The target was a DNA-binding transcriptional ArsR family regulator from Brevundimonas.

Target sequence: MDMAVVMMGFSALSTLSRVEILRLLAKEAPPEGMKSGDIAKKLGVAQNTLSTQLMMLSHARLVQYQRDGRSILYRVDQENLQALSDFLLKECGGEATSKPTRKAA

Starting antibody Fv, numbered sequentially along each chain: VH: DVQLVESGGGLVQPGGSLRLSCTVSGITVSSNSFTWVRQAPGKGLEYIGYISKKGKTDYADSVKGRFTISKDTSKNTVYLQMNSLRAEDTAVYYCARPDGNIFGLALWGQGTLVTVSS VL: DIQMTQSPSTLSASVGDRVTITCQSSQNDDGDNHVSWYQQKPGKAPKLLIYWAKFLQSGVPSRFSGSGSGTEFTLTISSLQPDDFATYYCAGEYDDSPLTFGQGTKLEIK

Structure prediction before any mutation:
């Protein structure tokens, strides 16, 4: 995984509002994803503020979009999130001194 | 290395049919979405349609009902079936793939020319 | 459906010039600036330059930049190089509308 991508991912995760977006998408989004307007309503934030956060998350490869018909739907980028988590544990983790990660599959 | 290669273009009579192929390597068609874009000679780019990861399609109004997009996972290929062709359908046809994290078509094939003429 | 209107249709410029191409959308998607810019040379497929109105695609020279929000977006080339003579397209990817291209701007040698 490219170091620039890794650092961008961690930088994006250091902001509460972006973490809240990811948690909302993970908890409440259908498999196909969720429209930006619906995300903004659920979080109680202005559309333009949300759009900026989605842009930052997408640029950091933590969120992806897809079209479903004419709809644009956002969801967590599970593959890249997993890769970022794996990087942290494998490259920056020391001894496995505790239980396996909570997301062990 | 991800590549998209279009084929199947050629000369066809008005009212005829033609099927274009977009052969994909480096990724699987079953896990990706694909967009068709055309360009008439000397003209701009025109969206034609797309097919989602799960096979859901959308079409531009100009081709709806005449064109059909499909996938063949065994051949790792996306198809554009064009029926009831008109002179206005004369164009280079491109297949393209979005990145999924950005708004934009990050990867394009080289295109294939379709000429609809008597 | 959204319309994307580019100006100018043709632009003549010399190597070293600063050039600006404008794209206007018929709708404001409330801060969703899903605009991309493409470069196309004769006989070649388009190449993505800019996404989200302002971010440079990997491998694109830093003399290219994008800006704008709301309904007005610009592509700027800070110092034109011989390789930059091409046709440029904006595209909008807005909710409840298909992907839509501008009509193009041909950048020619003066």
């Amino acid at each position: 995984m490219d170091m620039a991508v890794v650092m961008m991912g961690f930088s994006a995760l250091s902001t509460l509002s972006r973490v809240e977006i990811l948690r909302l998408l993970a908890k409440e989004a259908p498999p196909e994803g969720m429209k930006s307007g619906d995300i903004a309503k659920k979080l109680g934030v202005a559309q333009n503020t949300l759009s900026t956060q989605l842009m930052m998350l997408s640029h950091a490869r933590l969120v992806q979009y897809q079209r479903d018909g004419r709809s644009i739907l956002y969801r967590v980028d599970q593959e890249n999130l997993q890769a970022l988590s794996d990087f942290l544990l494998k490259e920056c983790g020391g001894e496995a001194t505790s239980k396996p990660t909570r997301k062990a599959a | 290395d991800v590549q998209l290669v279009e084929s199947g273009g050629g000369l066809v009579q008005p009212g005829g049919s033609l099927r274009l192929s977009c052969t994909v390597s480096g990724i699987t068609v079953s896990s990706n979405s694909f967009t068709w874009v055309r360009q008439a000679p000397g003209k701009g780019l025109e969206y034609i349609g797309y097919i989602s990861k799960k096979g859901k399609t959308d079409y531009a109004d100009s081709v709806k009902g005449r064109f059909t997009i499909s996938k063949d996972t065994s051949k790792n290929t996306v198809y554009l079936q064009m029926n009831s062709l008109r002179a206005e359908d004369t164009a280079v046809y491109y297949c393209a793939r979005p990145d999924g994290n950005i708004f934009g078509l990050a990867l394009w094939g080289q295109g294939t020319l379709v000429t609809v003429s008597s | 459906d959204i319309q994307m209107t580019q100006s100018p249709s043709t632009l003549s410029a010399s190597v070293g010039d600063r050039v600006t191409i404008t794209c206007q959308s018929s709708q404001n998607d409330d801060g969703d600036n899903h605009v991309s810019w493409y470069q196309q040379k004769p006989g070649k497929a388009p190449k993505l330059l800019i996404y989200w109105a302002k971010f440079l695609q990997s491998g694109v020279p830093s003399r290219f930049s994008g800006s704008g929000s709301g309904t007005e977006f610009t592509l700027t080339i800070s110092s034109l190089q011989p390789d930059d003579f091409a046709t440029y397209y904006c595209a909008g990817e807005y909710d409840d509308s298909p992907l839509t291209f501008g009509q193009g701007t041909k950048l020619e040698i003066k």

All structures and outcomes here were computed, with no affinities measured.

## Candidate 1

With light Asn33 mutated to Tyr and light Asp95 to Glu, predicted binding dropped. Tyr33 reached target Met55, while Glu95 kept the salt bridge to target Lys35 and added packing on Ser71. However, heavy Asp58 and Tyr59 lost hold of target Arg70, which may have outweighed the gains.

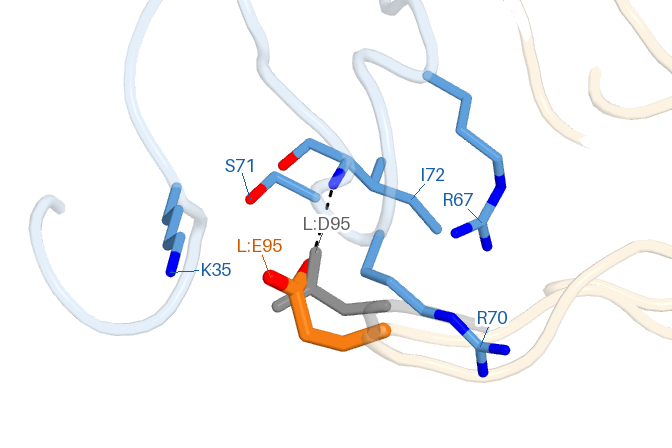
Light Asp95 to Glu near target Lys35, Ser71 and Ile72, with the old side chain gray, the new one orange and the target blue. These views use one predicted model apiece and draw its polar contacts as dashes; the text goes by what most predictions agree on, which may be fewer bonds.

## Candidate 2

Heavy Ser52 to Asn and heavy Asn101 to His improved modelled binding. In CDR-H2, Ser52 had only grazed target Arg67; the longer Asn hydrogen-bonded to its backbone and packed on Gln66. In CDR-H3, His101 kept the bond to target Asp77, traded one to the Val63 backbone for one to Arg61, and added packing on Gln64. Either mutation could have helped, and both entered the working design.

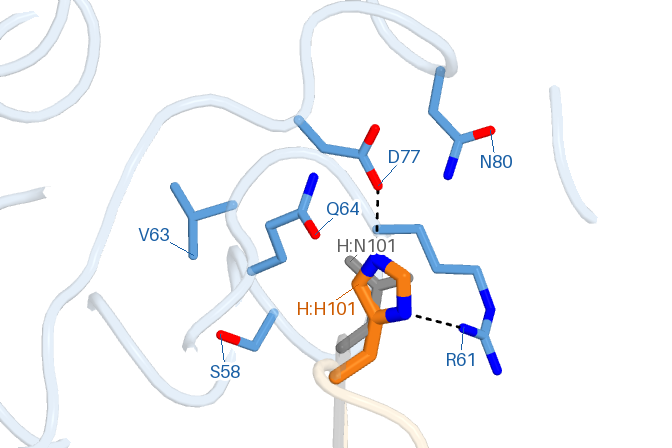
Heavy Asn101 to His among target Arg61, Val63, Gln64 and Asp77.

## Candidate 3

With light Asn33 to Tyr, His34 to Arg and Asp95 to Glu installed, the model predicted an inferior binder. Arg34 kept the hydrogen bond to target Tyr74 and reached Ser36 and Ile72, while Tyr33 and Glu95 again added packing. The cost may have lain at target Arg61, which lost its bonds to heavy Asp99 and His101.

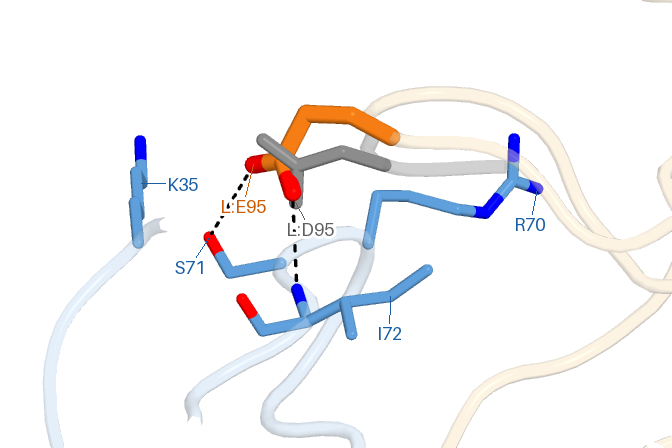
Light Asp95 to Glu beside target Lys35, Ser71 and Ile72.

## Candidate 4

Introducing heavy Pro98 to Phe, heavy Phe103 to Gly and light Asn33 to Tyr raised predicted affinity. Phe98 packed on target Tyr65, which proline had hardly reached. Gly103 exchanged packing on target Tyr65 and Ile72 for a backbone hydrogen bond to Tyr65. Light His34 and Trp52 also settled against Tyr65, perhaps using the vacated space. Tyr33 made no stable contact. All three were carried forward.

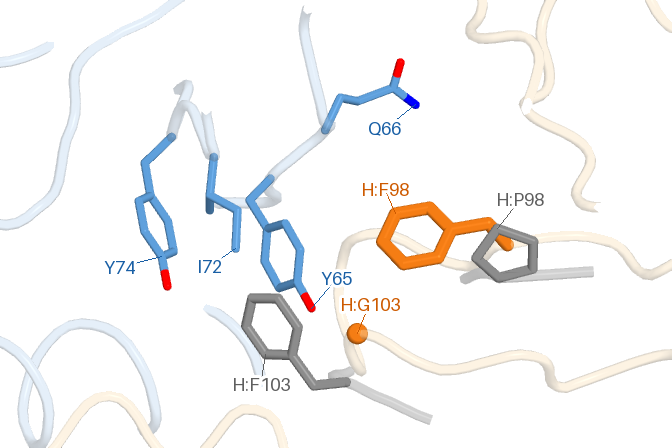
Heavy Phe103 to Gly and Pro98 to Phe around target Tyr65 and Ile72.

## Candidate 5

After heavy Gly103 to Arg, light Tyr51 to Leu and light Tyr94 to Arg, modelled binding fell sharply. The complex could not be placed reliably, so the new contacts were unknown. Arginine may have crowded target Tyr65, and leucine could not replace Tyr51's hydrogen bond to target His59.

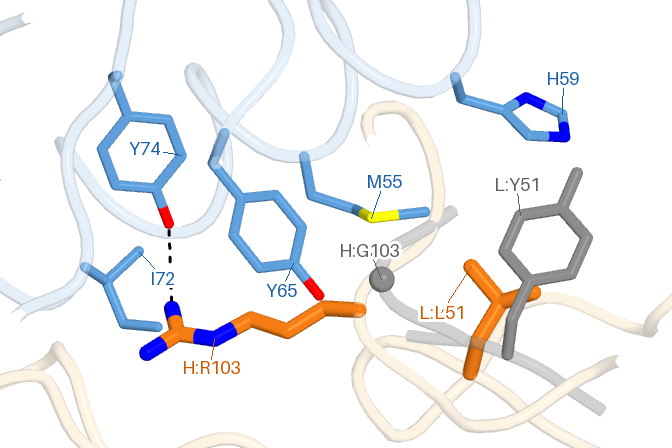
Heavy Gly103 to Arg and light Tyr51 to Leu, with target His59 and Tyr65.

## Candidate 6

Heavy Asn52 to Thr, heavy Phe98 to Tyr and light Gly31 to Leu greatly weakened predicted binding. The shorter Thr52 lost the packing on target Gln66 and the bond to the Arg67 backbone. Tyr98 added a hydrogen bond to target Tyr65, while Leu31, like glycine, only skimmed the surface. These contacts did not fully explain so large a fall.

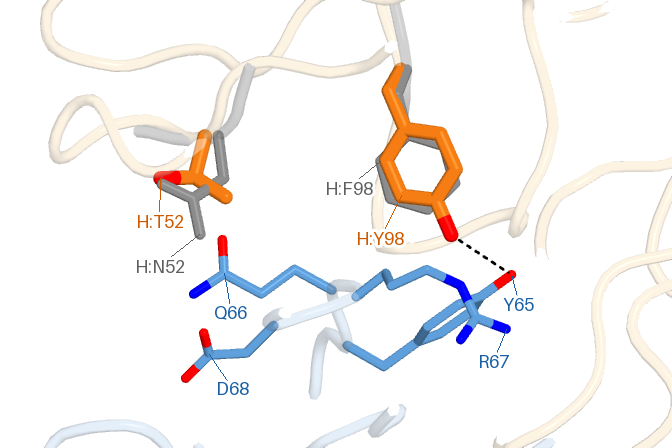
Heavy Phe98 to Tyr and Asn52 to Thr along target Tyr65, Gln66 and Arg67.

## Candidate 7

Carrying heavy Phe98 to Pro, heavy Gly103 to Met and light Asp95 to Glu, the binder was predicted to be inferior. Pro98 left target Tyr65, and Met103 packed there in place of glycine's backbone bond. Glu95 kept its partners and added target Ser71. Heavy Asp99 and His101 lost their bonds to target Arg61, suggesting that CDR-H3 had shifted.

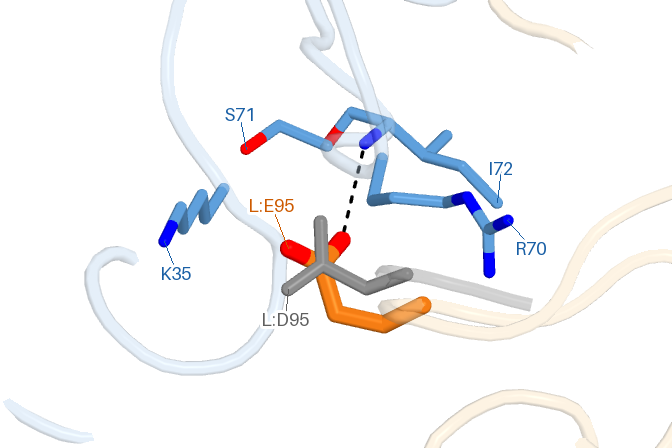
Light Asp95 to Glu, with target Lys35, Arg70, Ser71 and Ile72.

## Candidate 8

Introducing heavy Asn52 to Thr, light Lys54 to Tyr and light Phe55 to Leu lowered computed affinity. Thr52 packed on target Gln66 but again missed the Arg67 backbone. In CDR-L2, Tyr54 lost most of lysine's packing on target Met55. Leu55 still met target Met55 and His59, though with less surface to offer than a ring.

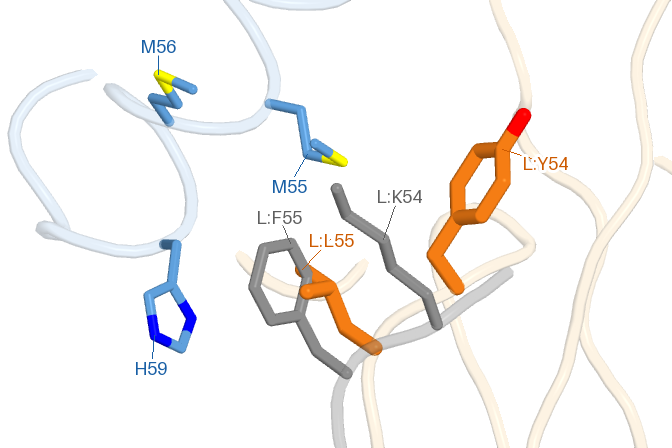
Light Phe55 to Leu and Lys54 to Tyr facing target Met55 and His59.

## Candidate 9

With heavy Ser33 changed to Gly and light Tyr94 to Asn, binding dropped in the model. Removing the serine hydroxyl removed a hydrogen bond to target Gln66, and heavy Tyr50 and Lys53 lost bonds nearby. Asn94 kept its backbone bond to target Arg67, so the heavy mutation seemed the likelier cause.

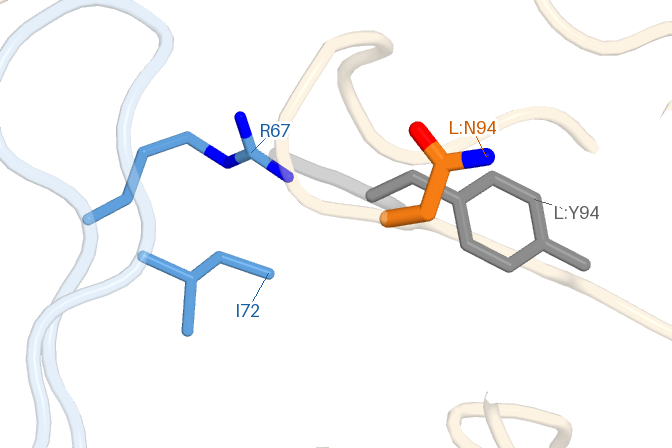
Light Tyr94 to Asn near target Arg67 and Ile72.

## Candidate 10

Heavy Tyr50 to Gln, Lys53 to Ser and His101 to Gln weakened predicted binding. Gln50 still packed on target Arg67 but lost the bond to the Gly69 backbone. Ser53 bonded to target Gln66 but no longer reached Gln64. Gln101 kept the bond to target Asp77 and gained one to Ser58, yet lost the Arg61 bond and the packing on Gln64 and Asp77 that had suited a flat ring.

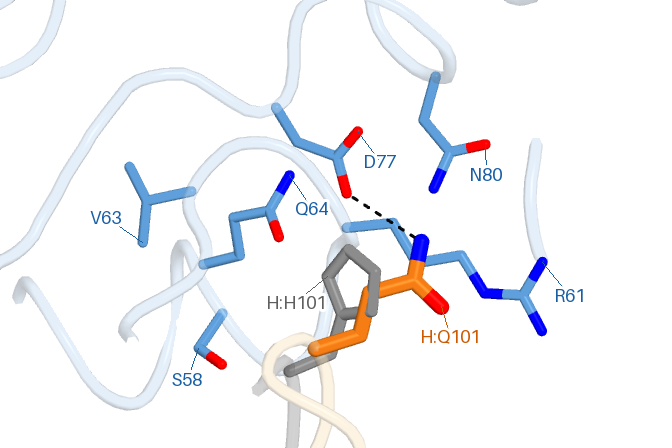
Heavy His101 to Gln among target Ser58, Arg61, Gln64 and Asp77.

## Candidate 11

With heavy Lys53 to Ala, light Trp52 to Leu and light Asp96 to Tyr installed, the modelled binder proved inferior. Ala53 lost hold of target Gln64 and Gln66. The broad tryptophan had spanned target Met55, Ser58, Tyr65 and Tyr74, whereas leucine reached only Met55. Tyr96 gained a hydrogen bond to target Lys35 but gave up the salt bridge to Arg70.

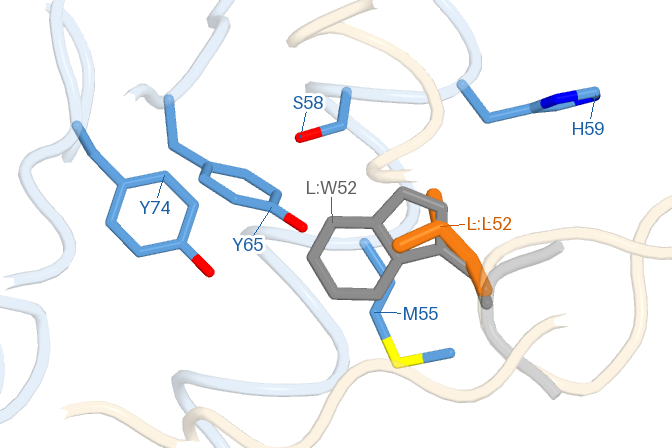
Light Trp52 to Leu against target Met55, Ser58, Tyr65 and Tyr74.

## Candidate 12

Introducing light Gly31 to Asn, His34 to Arg and Glu93 to Asp raised predicted affinity. Asn31 made no lasting contact. Arg34 preserved histidine's contacts with target Tyr65, Ile72 and Tyr74, and Asp93 preserved glutamate's with Tyr65 and Arg67. The gain may have been indirect: light Tyr33 now packed on target Ser51 and Met55 and hydrogen-bonded to Thr52. All three mutations joined the working design.

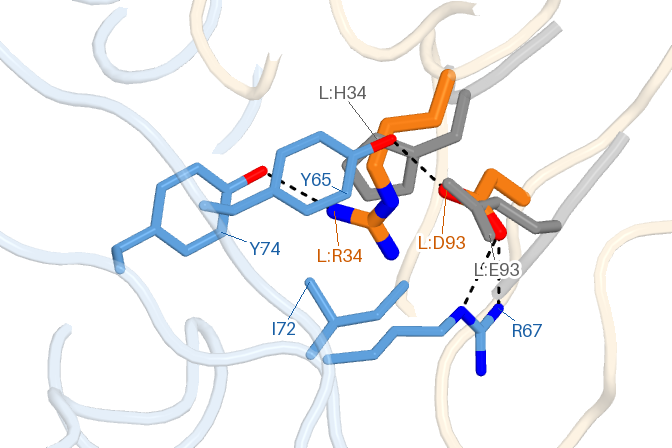
Light Glu93 to Asp and His34 to Arg beside target Tyr65, Arg67, Ile72 and Tyr74.

## Candidate 13

After heavy Asp58 to Leu and light Arg34 to Tyr, computed binding dropped. Leu58 added packing on target Arg70 but removed a negative charge near it. Tyr34 kept arginine's contacts and added packing on target Tyr74. Neighbouring light Tyr33 lost target Ser51 and Thr52, so the ring may have displaced CDR-L1.

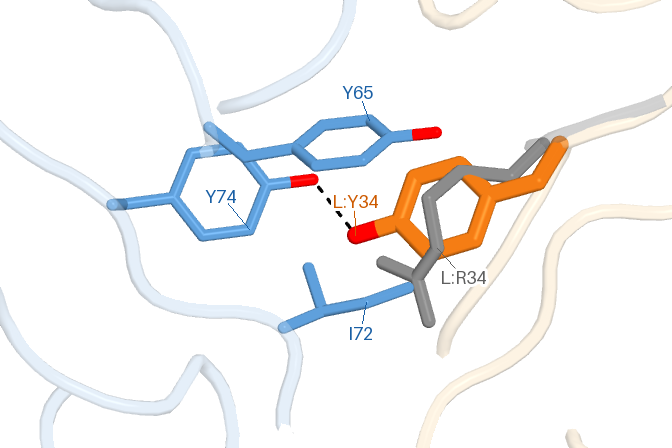
Light Arg34 to Tyr beside target Tyr65, Ile72 and Tyr74.

## Candidate 14

Heavy Tyr50 to Leu and light Trp52 to Thr severely weakened modelled binding. Leu50 packed on target Arg67 but had no hydroxyl for the Gly69 backbone. Thr52 kept only target Met55, abandoning Ser58, Tyr65 and Tyr74. Both positions appeared to need their large aromatics, though neither was tested alone.

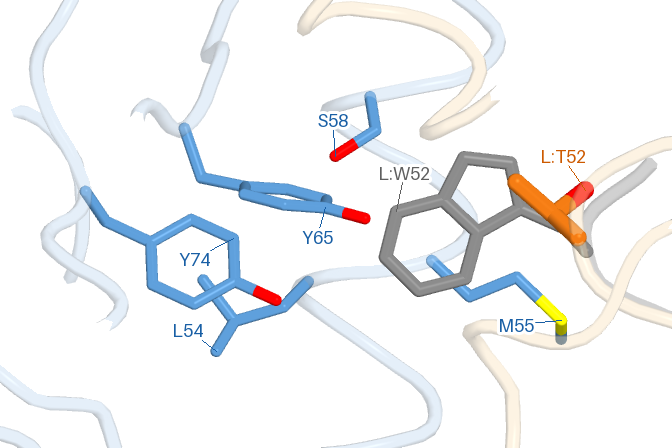
Light Trp52 to Thr facing target Met55, Ser58, Tyr65 and Tyr74.

## Candidate 15

With light Asp30 to Leu, Arg34 to Tyr and Tyr94 to Phe in place, the prediction was an inferior binder. Leu30 traded a hydrogen bond to target Ser36 for packing on Gln47, while Phe94 kept the backbone bond to target Arg67. Tyr34 again packed on target Tyr74, possibly at the expense of light Trp52, which lost that contact.

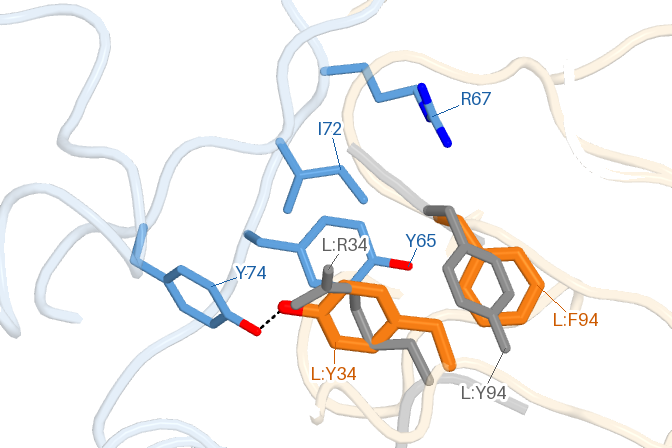
Light Arg34 to Tyr and Tyr94 to Phe, with target Tyr65, Arg67 and Tyr74.

## Candidate 16

Introducing heavy Gly103 to Pro, light Arg34 to His and light Asp95 to Glu lowered predicted affinity steeply. His34 lost target Tyr65 and Tyr74 and only brushed Ile72. Glu95 packed on target Ser71 but lost both the Lys35 salt bridge and the Ile72 backbone bond. Pro103 stayed marginal to the interface, but its rigidity may have disturbed neighbouring loops.

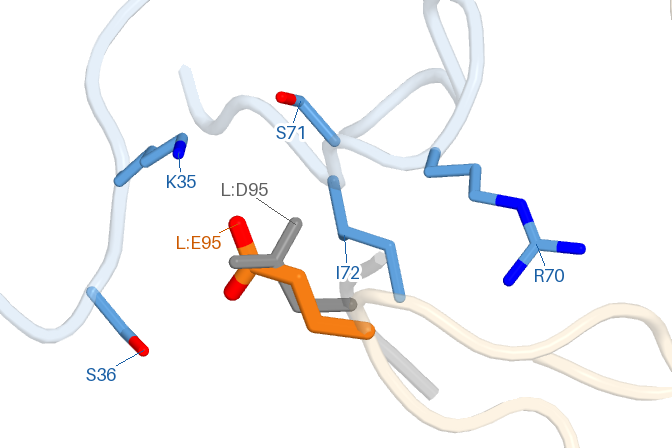
Light Asp95 to Glu near target Lys35, Ser71 and Ile72.

## Candidate 17

With heavy Gly100 mutated to Asn, light Asp30 to Gly and light Phe55 to Leu, binding dropped in the model. Asn100 kept the backbone pairing with target Tyr65 and added a side-chain bond, but adjacent heavy Asp99 lost its salt bridge to target Arg61. Gly30 gave up the bond to target Ser36. Leu55 retained target Met55 and His59, though light Tyr51 stopped packing on His59.

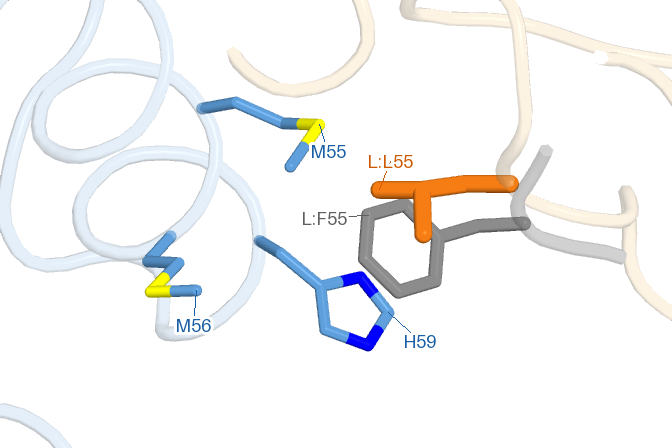
Light Phe55 to Leu against target Met55 and His59.

## What the target favored

Candidate 12 was the best design overall, with a confidently modelled interface and predicted binding far better than the start. It carried heavy Asn52, Phe98, His101 and Gly103, and light Asn31, Tyr33, Arg34 and Asp93.

Final sequence: VH: DVQLVESGGGLVQPGGSLRLSCTVSGITVSSNSFTWVRQAPGKGLEYIGYINKKGKTDYADSVKGRFTISKDTSKNTVYLQMNSLRAEDTAVYYCARFDGHIGGLALWGQGTLVTVSS VL: DIQMTQSPSTLSASVGDRVTITCQSSQNDDNDYRVSWYQQKPGKAPKLLIYWAKFLQSGVPSRFSGSGSGTEFTLTISSLQPDDFATYYCAGDYDDSPLTFGQGTKLEIK

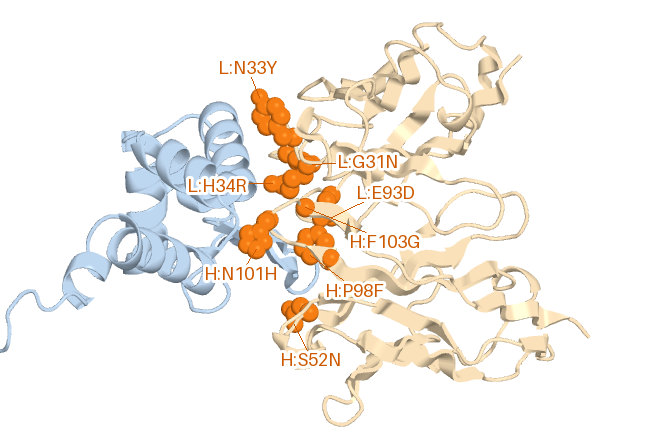
The final complex, with the target pale blue, the binder pale orange and the mutated side chains as orange spheres.

The predictions favored surrounding target Tyr65 with heavy Phe98 and light Trp52, Arg34 and Asp93, with glycine at heavy 103 apparently leaving room. The target helix bearing Met55 and His59 suited the aromatics light Tyr33, Tyr51, Trp52 and Phe55. The target backbone at Arg67 and Gly69 suited hydrogen bonds from heavy Asn52 and Tyr50, while heavy His101 bridged target Arg61 and Asp77. Acidic side chains matched the target's positive charges: light Asp95 at Lys35, light Asp93 at Arg67 and heavy Asp99 at Arg61.

The predictions argued against shrinking heavy Tyr50 or light Trp52, filling heavy 103, shortening heavy Asn52, lengthening light Asp95 or putting tyrosine at light 34. Because mutations always came in groups, these preferences remained inferences. A new local contact often accompanied weaker predicted binding when established bonds elsewhere were lost.